A glycine near the C-terminus of RimM, a bacterial ribosome maturation factor, offers its bare backbone at one edge of the site described here. Beside it lie hydrophobic side chains from strands and loops, with a few charged residues around them. The binder is a nanobody, and both chains are numbered sequentially, without an antibody numbering scheme.

Target sequence: MAESAGGLLWAGKIVAPHGLKGGLKVRTSPDRFPLLENCRRLVLRHADGRLDPRQVMLAAAGKKGFFLRLRDVEEIDEAEKLCGCDILIDPAEIPEDPRDDRYPFKLIGLSVVDGRLGDLGTVEDFFTTAAHGILVVEGRFGEVLIPAIGRFLTEIDRERGIIVADLPEGLVATE

Starting nanobody: QVQLQESGGGLVQPGGSLRLSCAASGTDRPILAMGWYRQAPGKERELVASIFSDDYTEYAESVEGRFTISRDNVKNTLYLQMNSLKPEDTAMYYCRDDRRKSWGQGTQVTVSS

Backbone model:
Amino acid sequence: MAESAGGLLWAGKIVAPHGLKGGLKVRTSPDRFPLLENCRRLVLRHADGRLDPRQVMLAAAGKKGFFLRLRDVEEIDEAEKLCGCDILIDPAEIPEDPRDDRYPFKLIGLSVVDGRLGDLGTVEDFFTTAAHGILVVEGRFGEVLIPAIGRFLTEIDRERGIIVADLPEGLVATE
Amino acid sequence: QVQLQESGGGLVQPGGSLRLSCAASGTDRPILAMGWYRQAPGKERELVASIFSDDYTEYAESVEGRFTISRDNVKNTLYLQMNSLKPEDTAMYYCRDDRRKSWGQGTQVTVSS
């Protein structure tokens, strides 16, 4: 259901109005909070596939979910028309700082090459555990789950579109 | 939907051992990222051990050398072998499918003389 499209990253879905002045309630997972909390611009994808760029006026996690205010969405009637839209984020909005919580999402689409096993495939997704982030890589070994830590990901070359890996035994099933 | 059921908890003396099991059902695909977590009374739930893909494992510093996570992909069952147990290990232990964020119901481990 949640899908990236055209180089854009899926960050959530608008599910309900919040309040009377155009607030929006967003359904998403905690893994996406850094994308939403720190974005200044986003793209709504409507049910018919239309892409609808918007400016973010307020983004906040609350006790009852995640909430947005968008420029030019100022009344409940306008908010209701946006329910059902997917929220997409342009990776260009993400800083190049590896310490930024959003940085792993820049790695989606890159190829991963391990020193011993060669090409492992392409980064298709990212999620977190309590310990660290995990890259989901799909390729000739099937799905490989790689901790997104410096010991394993030794070089990231965004110009060549590759990540150089040095993976321990047991991370990739070779049989 | 994946369902997880822990077992093997109980009361044990300091220095003793227990083996926890977590049976997974509701999927015919291997669960490639799983972990054991624990929550002591009045404390936050914390990661104890993780296992990824084939047999890559990670441990919390407090249990390294004493606990061993493993799994049987045929039975779709996750294990936690706990040796040299200490009173500080007393907690409710949960297994989790870390990618899908699905929790088991928990099994109580109590280490007391």
């Amino acid at each position: 259901m949640a899908e990236s499209a055209g180089g854009l990253l899926w960050a959530g879905k608008i599910v309900a109005p919040h309040g009377l002045k155009g607030g929006l309630k967003v359904r998403t997972s905690p893994d996406r909070f850094p994308l939403l909390e720190n974005c200044r611009r986003l793209v709504l994808r409507h049910a018919d596939g239309r892409l609808d760029p918007r400016q973010v006026m307020l983004a906040a996690a609350g006790k009852k979910g995640f909430f947005l205010r968008l420029r030019d969405v100022e009344e409940i009637d306008e908010a209701e028309k946006l329910c059902g839209c997917d929220i997409l984020i342009d990776p260009a909005e993400i800083p190049e700082d590896p310490r930024d919580d959003r940085y792993p999402f820049k790695l989606i689409g890159l190829s991963v090459v391990d020193g011993r096993l060669g090409d492992l495939g392409t980064v298709e997704d990212f999620f977190t555990t309590a310990a660290h982030g995990i890259l989901v890589v799909e390729g000739r070994f099937g799905e490989v789950l790689i901790p997104a830590i410096g010991r394993f990901l030794t070089e990231i070359d965004r110009e060549r579109g590759i990540i150089v890996a040095d993976l321990p035994e047991g991370l990739v099933a070779t049989e | 939907q994946v369902q997880l059921q822990e077992s093997g908890g109980g009361l044990v003396q300091p220095g003793g051992s227990l083996r926890l099991s977590c049976a997974a059902s509701g999927t015919d695909r291997p669960i490639l990222a799983m972990g054991w977590y624990r929550q002591a009374p009045g404390k936050e739930r914390e990661l104890v051990a993780s296992i990824f893909s084939d047999d890559y494992t990670e441990y919390a510093e407090s249990v390294e050398g004493r606990f061993t996570i493993s799994r049987d992909n045929v039975k779709n069952t996750l294990y936690l072998q706990m040796n040299s147990l200490k009173p500080e290990d007393t907690a409710m232990y949960y297994c989790r499918d870390d990618r899908r964020k699905s929790w088991g119901q928990g099994t109580q481990v109590t280490v007391s003389s």

Every structure and every effect on binding below comes from computation, not from experiment.

At the start, the binder's CDR2 hydrogen-bonds to the backbone of that glycine, Gly170, and of its neighbor Leu171. CDR3 reaches target Phe127 and forms salt bridges with Asp31 and Glu143, while CDR1 touches Leu145. Each step applies one or more swaps to the running best, and swaps always refer to the binder.

Step 1 combines F52N and E58V in CDR2, and predicted binding is far weaker. Binder Phe52 normally rests against target His132 and Ile134, and binder Glu58 hydrogen-bonds to His132. The variant has no reliable pose. Removing both partners of the histidine may be the cause, but the swaps cannot be separated.

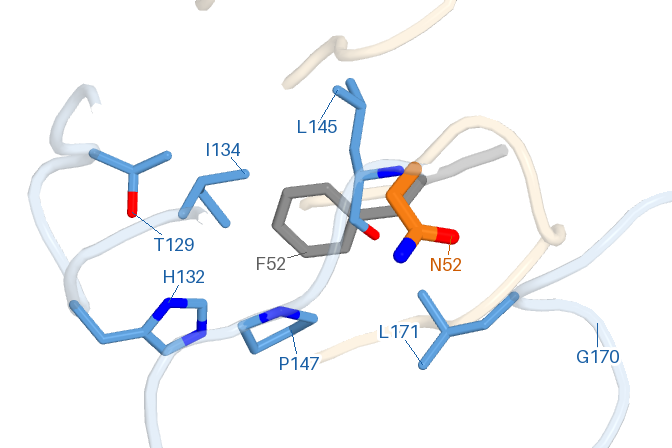
F52N is overlaid on the earlier pose near His132 and Ile134, with the old side chain gray, the new one orange and target residues blue. In every panel, a dashed line is a polar contact in that particular model; some don't hold up in repeat predictions, and the text doesn't count them.

Step 2, D98E in CDR3, is predicted to boost binding and becomes the running best. Both acids touch target Thr129, and the binder's framework Tyr37 now meets Ala130. The longer side chain may let this face settle more comfortably, though the contacts say little about why.

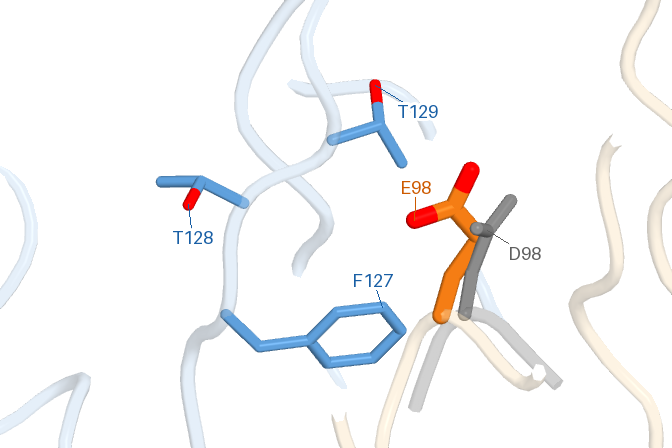
D98E is shown with target Phe127, Thr128 and Thr129.

Step 3 tries F52M, which ranks about level and is not kept. Methionine holds on to target Ile134, gives up Thr129 and His132, and reaches Pro147. Elsewhere, binder Arg99 gains a salt bridge with Asp125, while framework Leu47 leaves Ala131. A flexible hydrophobic chain seems an adequate substitute for the ring.

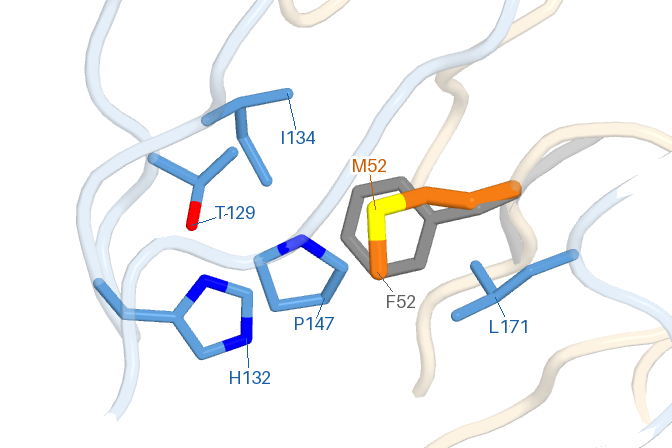
F52M is shown among target Thr129, His132, Ile134 and Pro147.

With L32S in step 4, predicted binding hardly moves, and the leucine stays. This CDR1 residue lies against target Glu143 and Leu145, which serine only grazes. Binder Asp54 also loses its backbone bond to Gly170. The leucine's packing apparently contributes little.

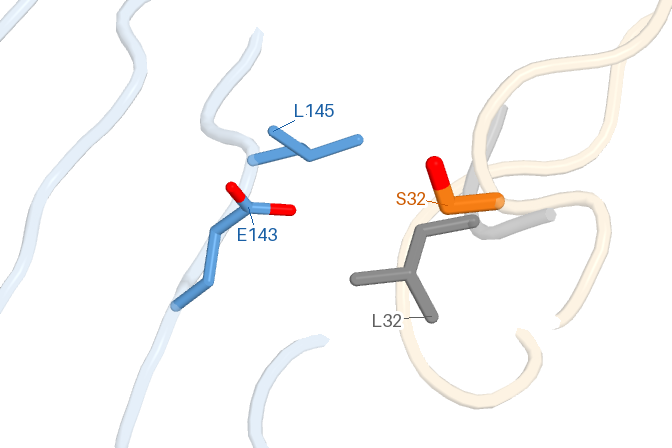
L32S is shown beside target Glu143 and Leu145.

Step 5 pairs Y56F with K101Y and underperforms badly in silico. Phenylalanine keeps the tyrosine's contacts with target Phe152, Pro168 and Leu171. In CDR3, the new tyrosine lies against Ser29, Asp31 and Phe127 and hydrogen-bonds to Asp31, but the lysine's salt bridge to Asp31 and its bond to the Thr128 backbone are gone. Losing that charged anchor is the likelier cause, although neither swap is tested alone.

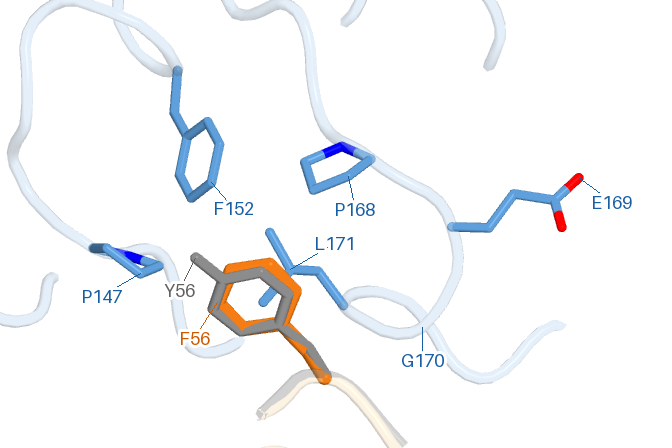
Y56F is shown near target Phe152, Pro168 and Leu171, with the old binder overlaid on the new pose.

Step 6 brings L32Y, F52K, D54N and R99G together, and the variant ranks far lower. It cannot be placed on the target with confidence. Glycine removes the CDR3 arginine that covers target Phe127 and Val136 and pairs with Glu143, while lysine puts a charge where Phe52 meets Ile134. Either could be costly, and the other swaps may contribute.

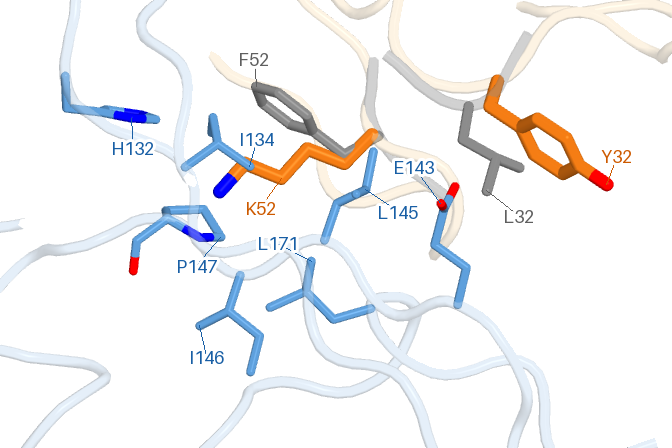
F52K and L32Y are overlaid on the earlier pose near target Ile134, Glu143 and Leu145.

In step 7, A33L and D54T together outperform the running best in silico, and both are carried forward. In CDR1, alanine reaches only target Phe127, whereas leucine spans Phe127 and Ile134, plausibly filling hydrophobic space. In CDR2, aspartate engages only Gly170, whereas threonine hydrogen-bonds to the backbone of Gly170 and Leu171 and nestles against Leu171, Val172 and Ala173. Binder Phe52 shifts from His132 toward Leu145, and Ser53 lets go of Leu171. Both swaps add nonpolar contact, so the credit stays with the pair.

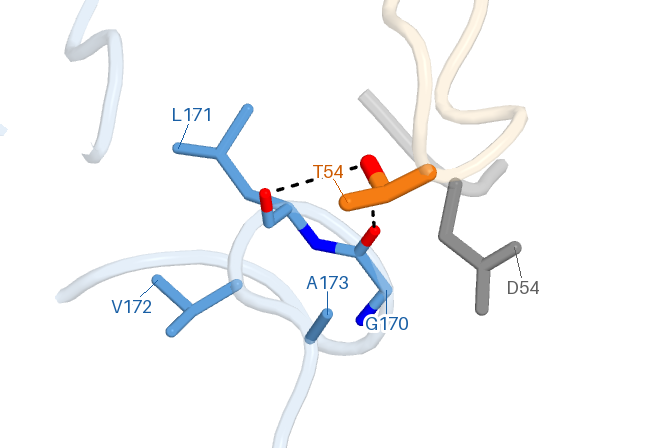
D54T is shown along target Gly170, Leu171, Val172 and Ala173.

Step 8, F52I with T54P, leaves predicted binding about the same and is set aside. Isoleucine retains target Pro147 and Leu171 but loses Ile134 and Leu145. Proline lies along Gly170 to Ala173 without the threonine's hydrogen bonds. Binder Asp55 and Tyr56 pick up backbone bonds to Gly170, and Tyr56 touches Phe152, which may compensate.

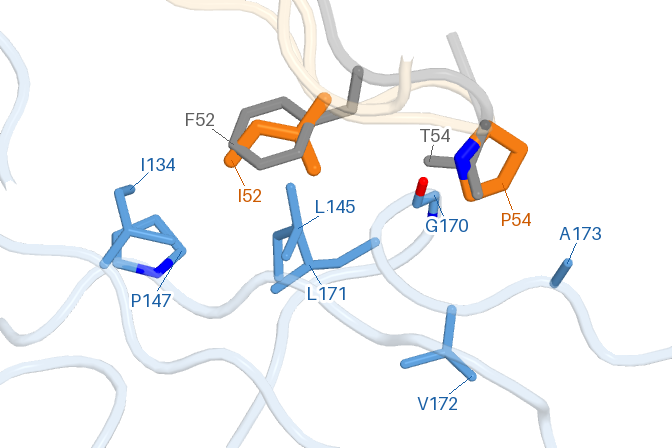
T54P and F52I are shown with target Ile134, Pro147 and Gly170 to Ala173.

Step 9 introduces E98L and R100L in CDR3, a pair predicted to diminish binding. Leucine at 98 still touches target Thr129. Position 100 goes from brushing Met1 to having no stable partner, and binder Leu47 loses Ala131. These small changes do not clearly explain the drop.

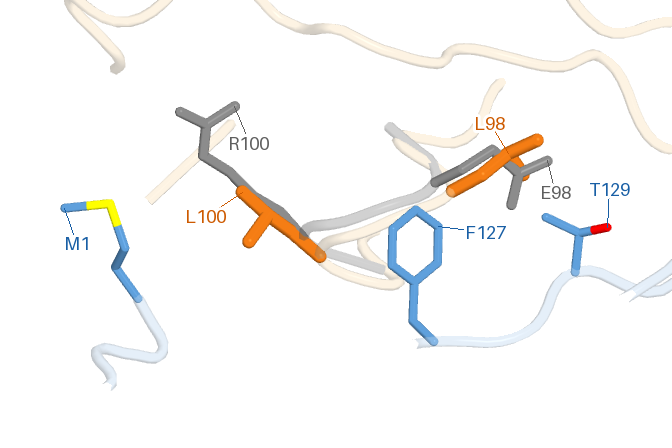
E98L and R100L are shown near target Met1, Phe127 and Thr129.

T54L, in step 10, ranks alongside the running best without replacing it. Leucine touches target Gly170 and Ala173 and bonds to Gly170 through its backbone. The threonine's bond to Leu171 disappears, but binder Ser53 takes up that role and Asp55 bonds to Gly170, while Phe52 leaves Leu145. CDR2 seems able to redistribute its hydrogen bonds along this loop.

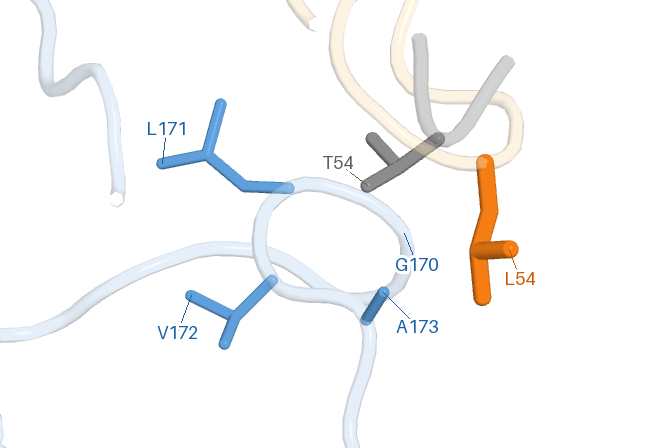
T54L is shown against target Gly170 to Ala173.

Step 11 makes the swaps L32F, Y56L, R99H and R100L, and predicted binding falls sharply. No dependable pose emerges. Histidine is short and mostly neutral, so it is unlikely to reproduce the salt bridge from binder Arg99 to target Glu143. Leucine at 56 also removes the ring that lies over Pro168 and Leu171. The individual costs are unknown.

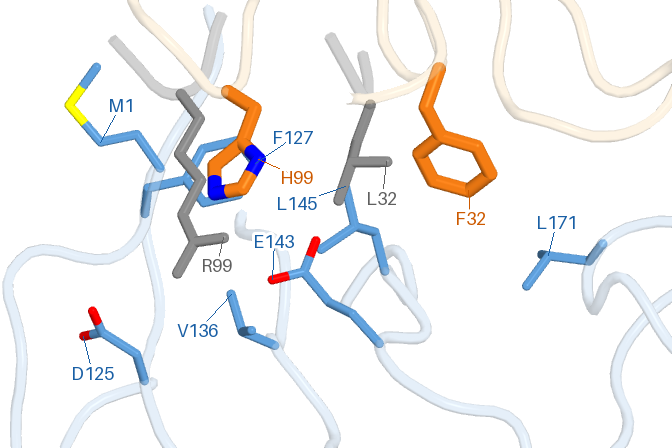
R99H and L32F are shown near target Phe127, Val136, Glu143 and Leu145.

Step 12 joins T54F to R100L, with no real change in rank, so neither is kept. Phenylalanine touches target Gly170, Val172 and Ala173 and bonds to Gly170 through its backbone. Binder Asp55 and Tyr56 add backbone bonds of their own, and position 100 again loses its faint contact with Met1. Since R100L is tolerated here, E98L becomes the likelier source of the loss in step 9.

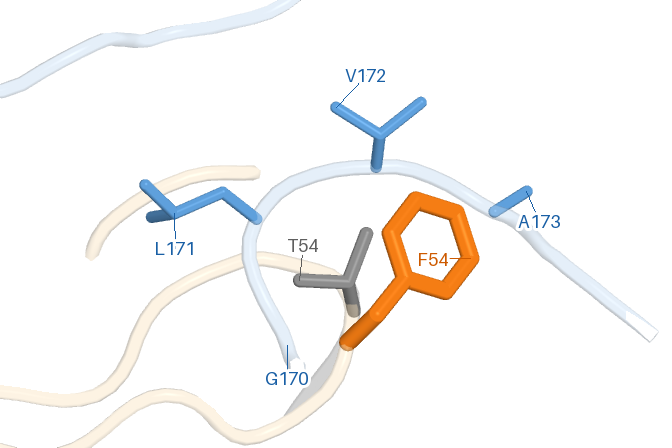
T54F is shown beside target Gly170 to Ala173.

Step 13 tests D28T, F52I, T54P and D55S, which perform on a par with the running best in silico and are dropped. Position 28 in CDR1 has no lasting contact either way, and positions 52 and 54 behave as in step 8. Serine at 55 forms a backbone bond with target Gly170, but aspartate does too in step 8, so that bond does not need serine.

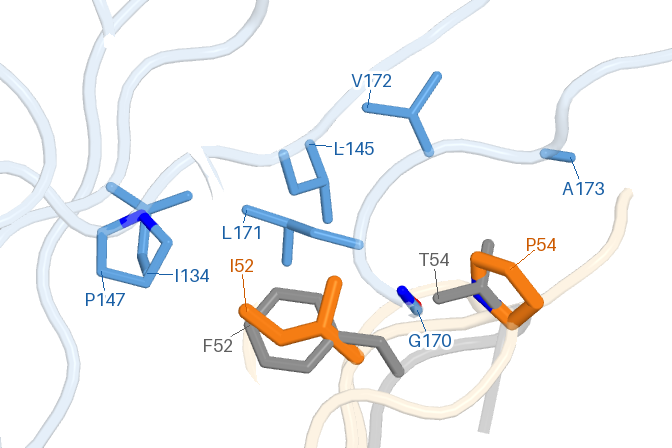
T54P and F52I are shown with target Leu145, Pro147 and Gly170 to Ala173.

Step 14 is F52Y alone, and predicted binding is essentially unchanged, so phenylalanine remains. Both rings contact target Ile134, Leu145, Pro147 and Leu171. The added hydroxyl finds no hydrogen-bond partner on the target and appears to cost nothing.

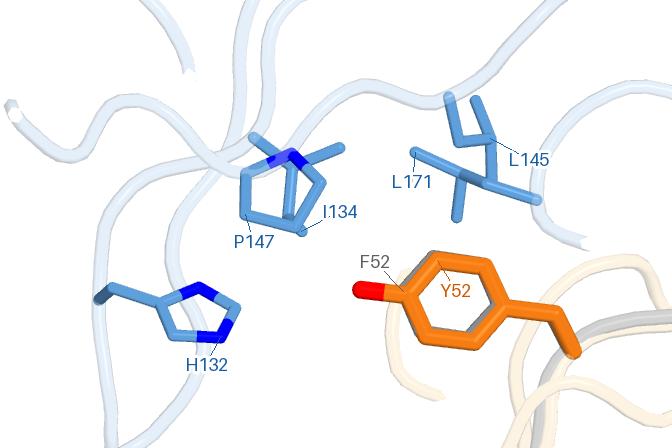
F52Y is shown among target Ile134, Leu145, Pro147 and Leu171.

Step 15 combines L32N, Y56L, E98S and K101R and is predicted to diminish binding greatly. The model finds no convincing pose. Arginine preserves the charge of binder Lys101, but its broader tip may not fit between target Asp31 and the Thr128 backbone. The ring at 56 and the glutamate at 98 are lost as well, so the cause remains open.

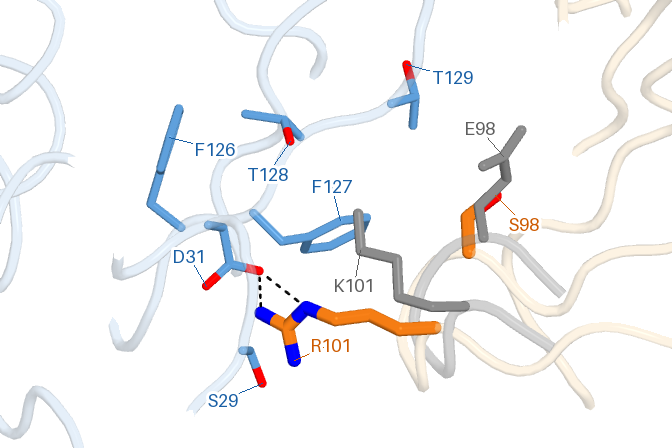
K101R and E98S are shown near target Asp31, Thr128 and Thr129.

Step 16 applies F52Y, S53G, D55S and R99K, and the result ranks higher, becoming the running best. Lysine keeps the arginine's contacts with target Phe127 and Val136 and its salt bridge to Glu143, and also lies snugly against that glutamate. In CDR2, Tyr52 retains only Pro147 and Leu171, Gly53 skims Gly170 and Leu171, and Ser55 bonds to the Gly170 backbone. Binder Thr54 trades Leu171 for a backbone-to-backbone bond with Gly170, and Tyr56 meets Phe152. F52Y is neutral alone and D55S appears in a neutral set, which points tentatively to the lysine, the flexible glycine or the combination.

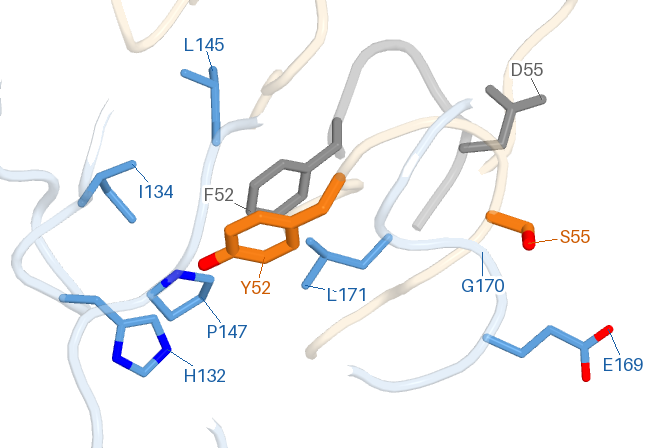
F52Y and D55S are shown with target Pro147, Gly170 and Leu171.

Step 17, Y56R with R100Y, gives weaker predicted binding and is discarded. Arginine at 56 keeps target Pro168 and Leu171 but loses Phe152 and brings a positive charge close to Arg151. Tyrosine at 100 settles against Met1, while binder Lys99 loses its close packing with Glu143. Repulsion and the missing ring are plausible causes, though Y56R is not isolated.

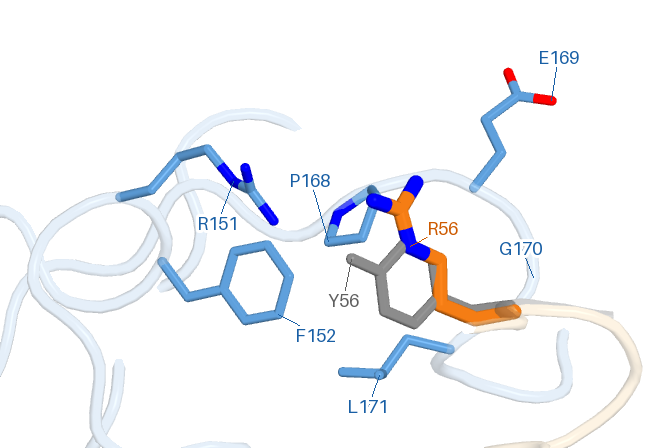
Y56R is shown near target Arg151, Phe152, Pro168 and Leu171.

Step 18 makes R29G, L33F, G53T and E58P, and the variant ranks far below the running best. Its pose is too uncertain to interpret. Binder Arg29 only brushes target Glu143, but the other positions look more sensitive. Phenylalanine may crowd Phe127 and Ile134, threonine adds bulk beside Gly170, and proline removes the hydrogen bond to His132.

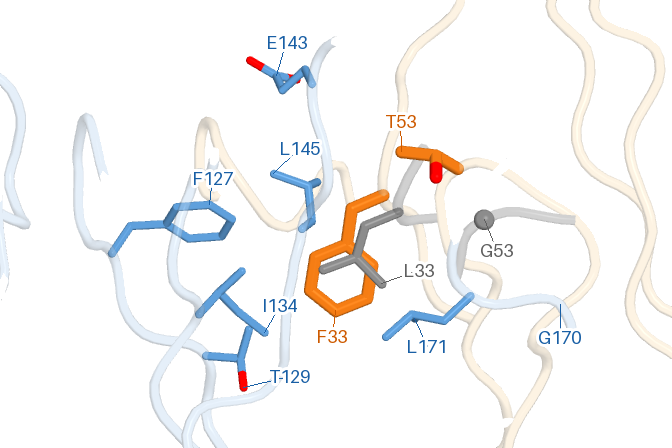
L33F and G53T are shown near target Phe127, Ile134, Gly170 and Leu171.

The best design overall comes from step 16 and carries A33L, F52Y, S53G, D54T, D55S, D98E and R99K. Its predicted binding is far stronger than that of the starting nanobody, and its interface is modelled with confidence.

Final nanobody: QVQLQESGGGLVQPGGSLRLSCAASGTDRPILLMGWYRQAPGKERELVASIYGTSYTEYAESVEGRFTISRDNVKNTLYLQMNSLKPEDTAMYYCRDEKRKSWGQGTQVTVSS

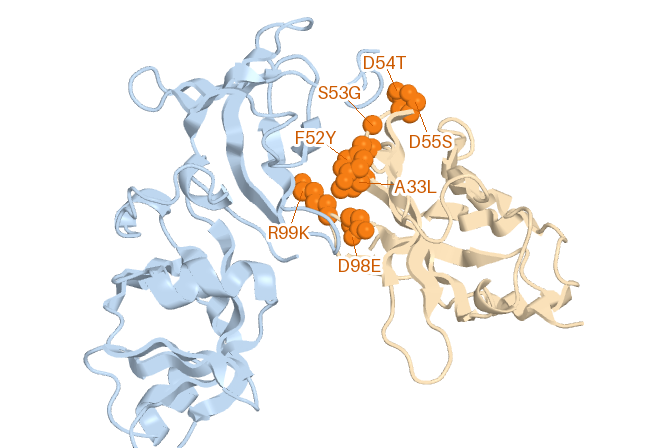
The whole final complex is shown with the target pale blue, the binder pale orange and the side chains that differ from the start as orange spheres.

The predictions favor a binder that covers RimM's hydrophobic patches and meets the acids beside them with positive charges. That means leucine at 33 against target Phe127 and Ile134, and an aromatic ring at 56 over Phe152, Pro168 and Leu171. Lysine at 99, or arginine as in earlier designs, crosses Phe127 and Val136 to reach Glu143, while lysine at 101 ties Asp31 to the Thr128 backbone. Glutamate is preferred to aspartate at 98, beside Thr129, and the glutamate at 58 supplies a hydrogen bond to His132.

Along Gly170, backbone pairing with CDR2 seems to matter more than any particular side chain. The best design uses glycine, threonine and serine at 53 to 55, but 54 also accepts proline, leucine or phenylalanine. Position 52 takes various hydrophobic or aromatic residues, 32 tolerates serine, and 100 contributes little.

The predictions argue against asparagine or lysine at 52, a positive charge near target Arg151, and removing the charges at 58, 98, 99 or 101. Each of these warnings comes from swaps made in combination, so they are less certain than the single-swap results.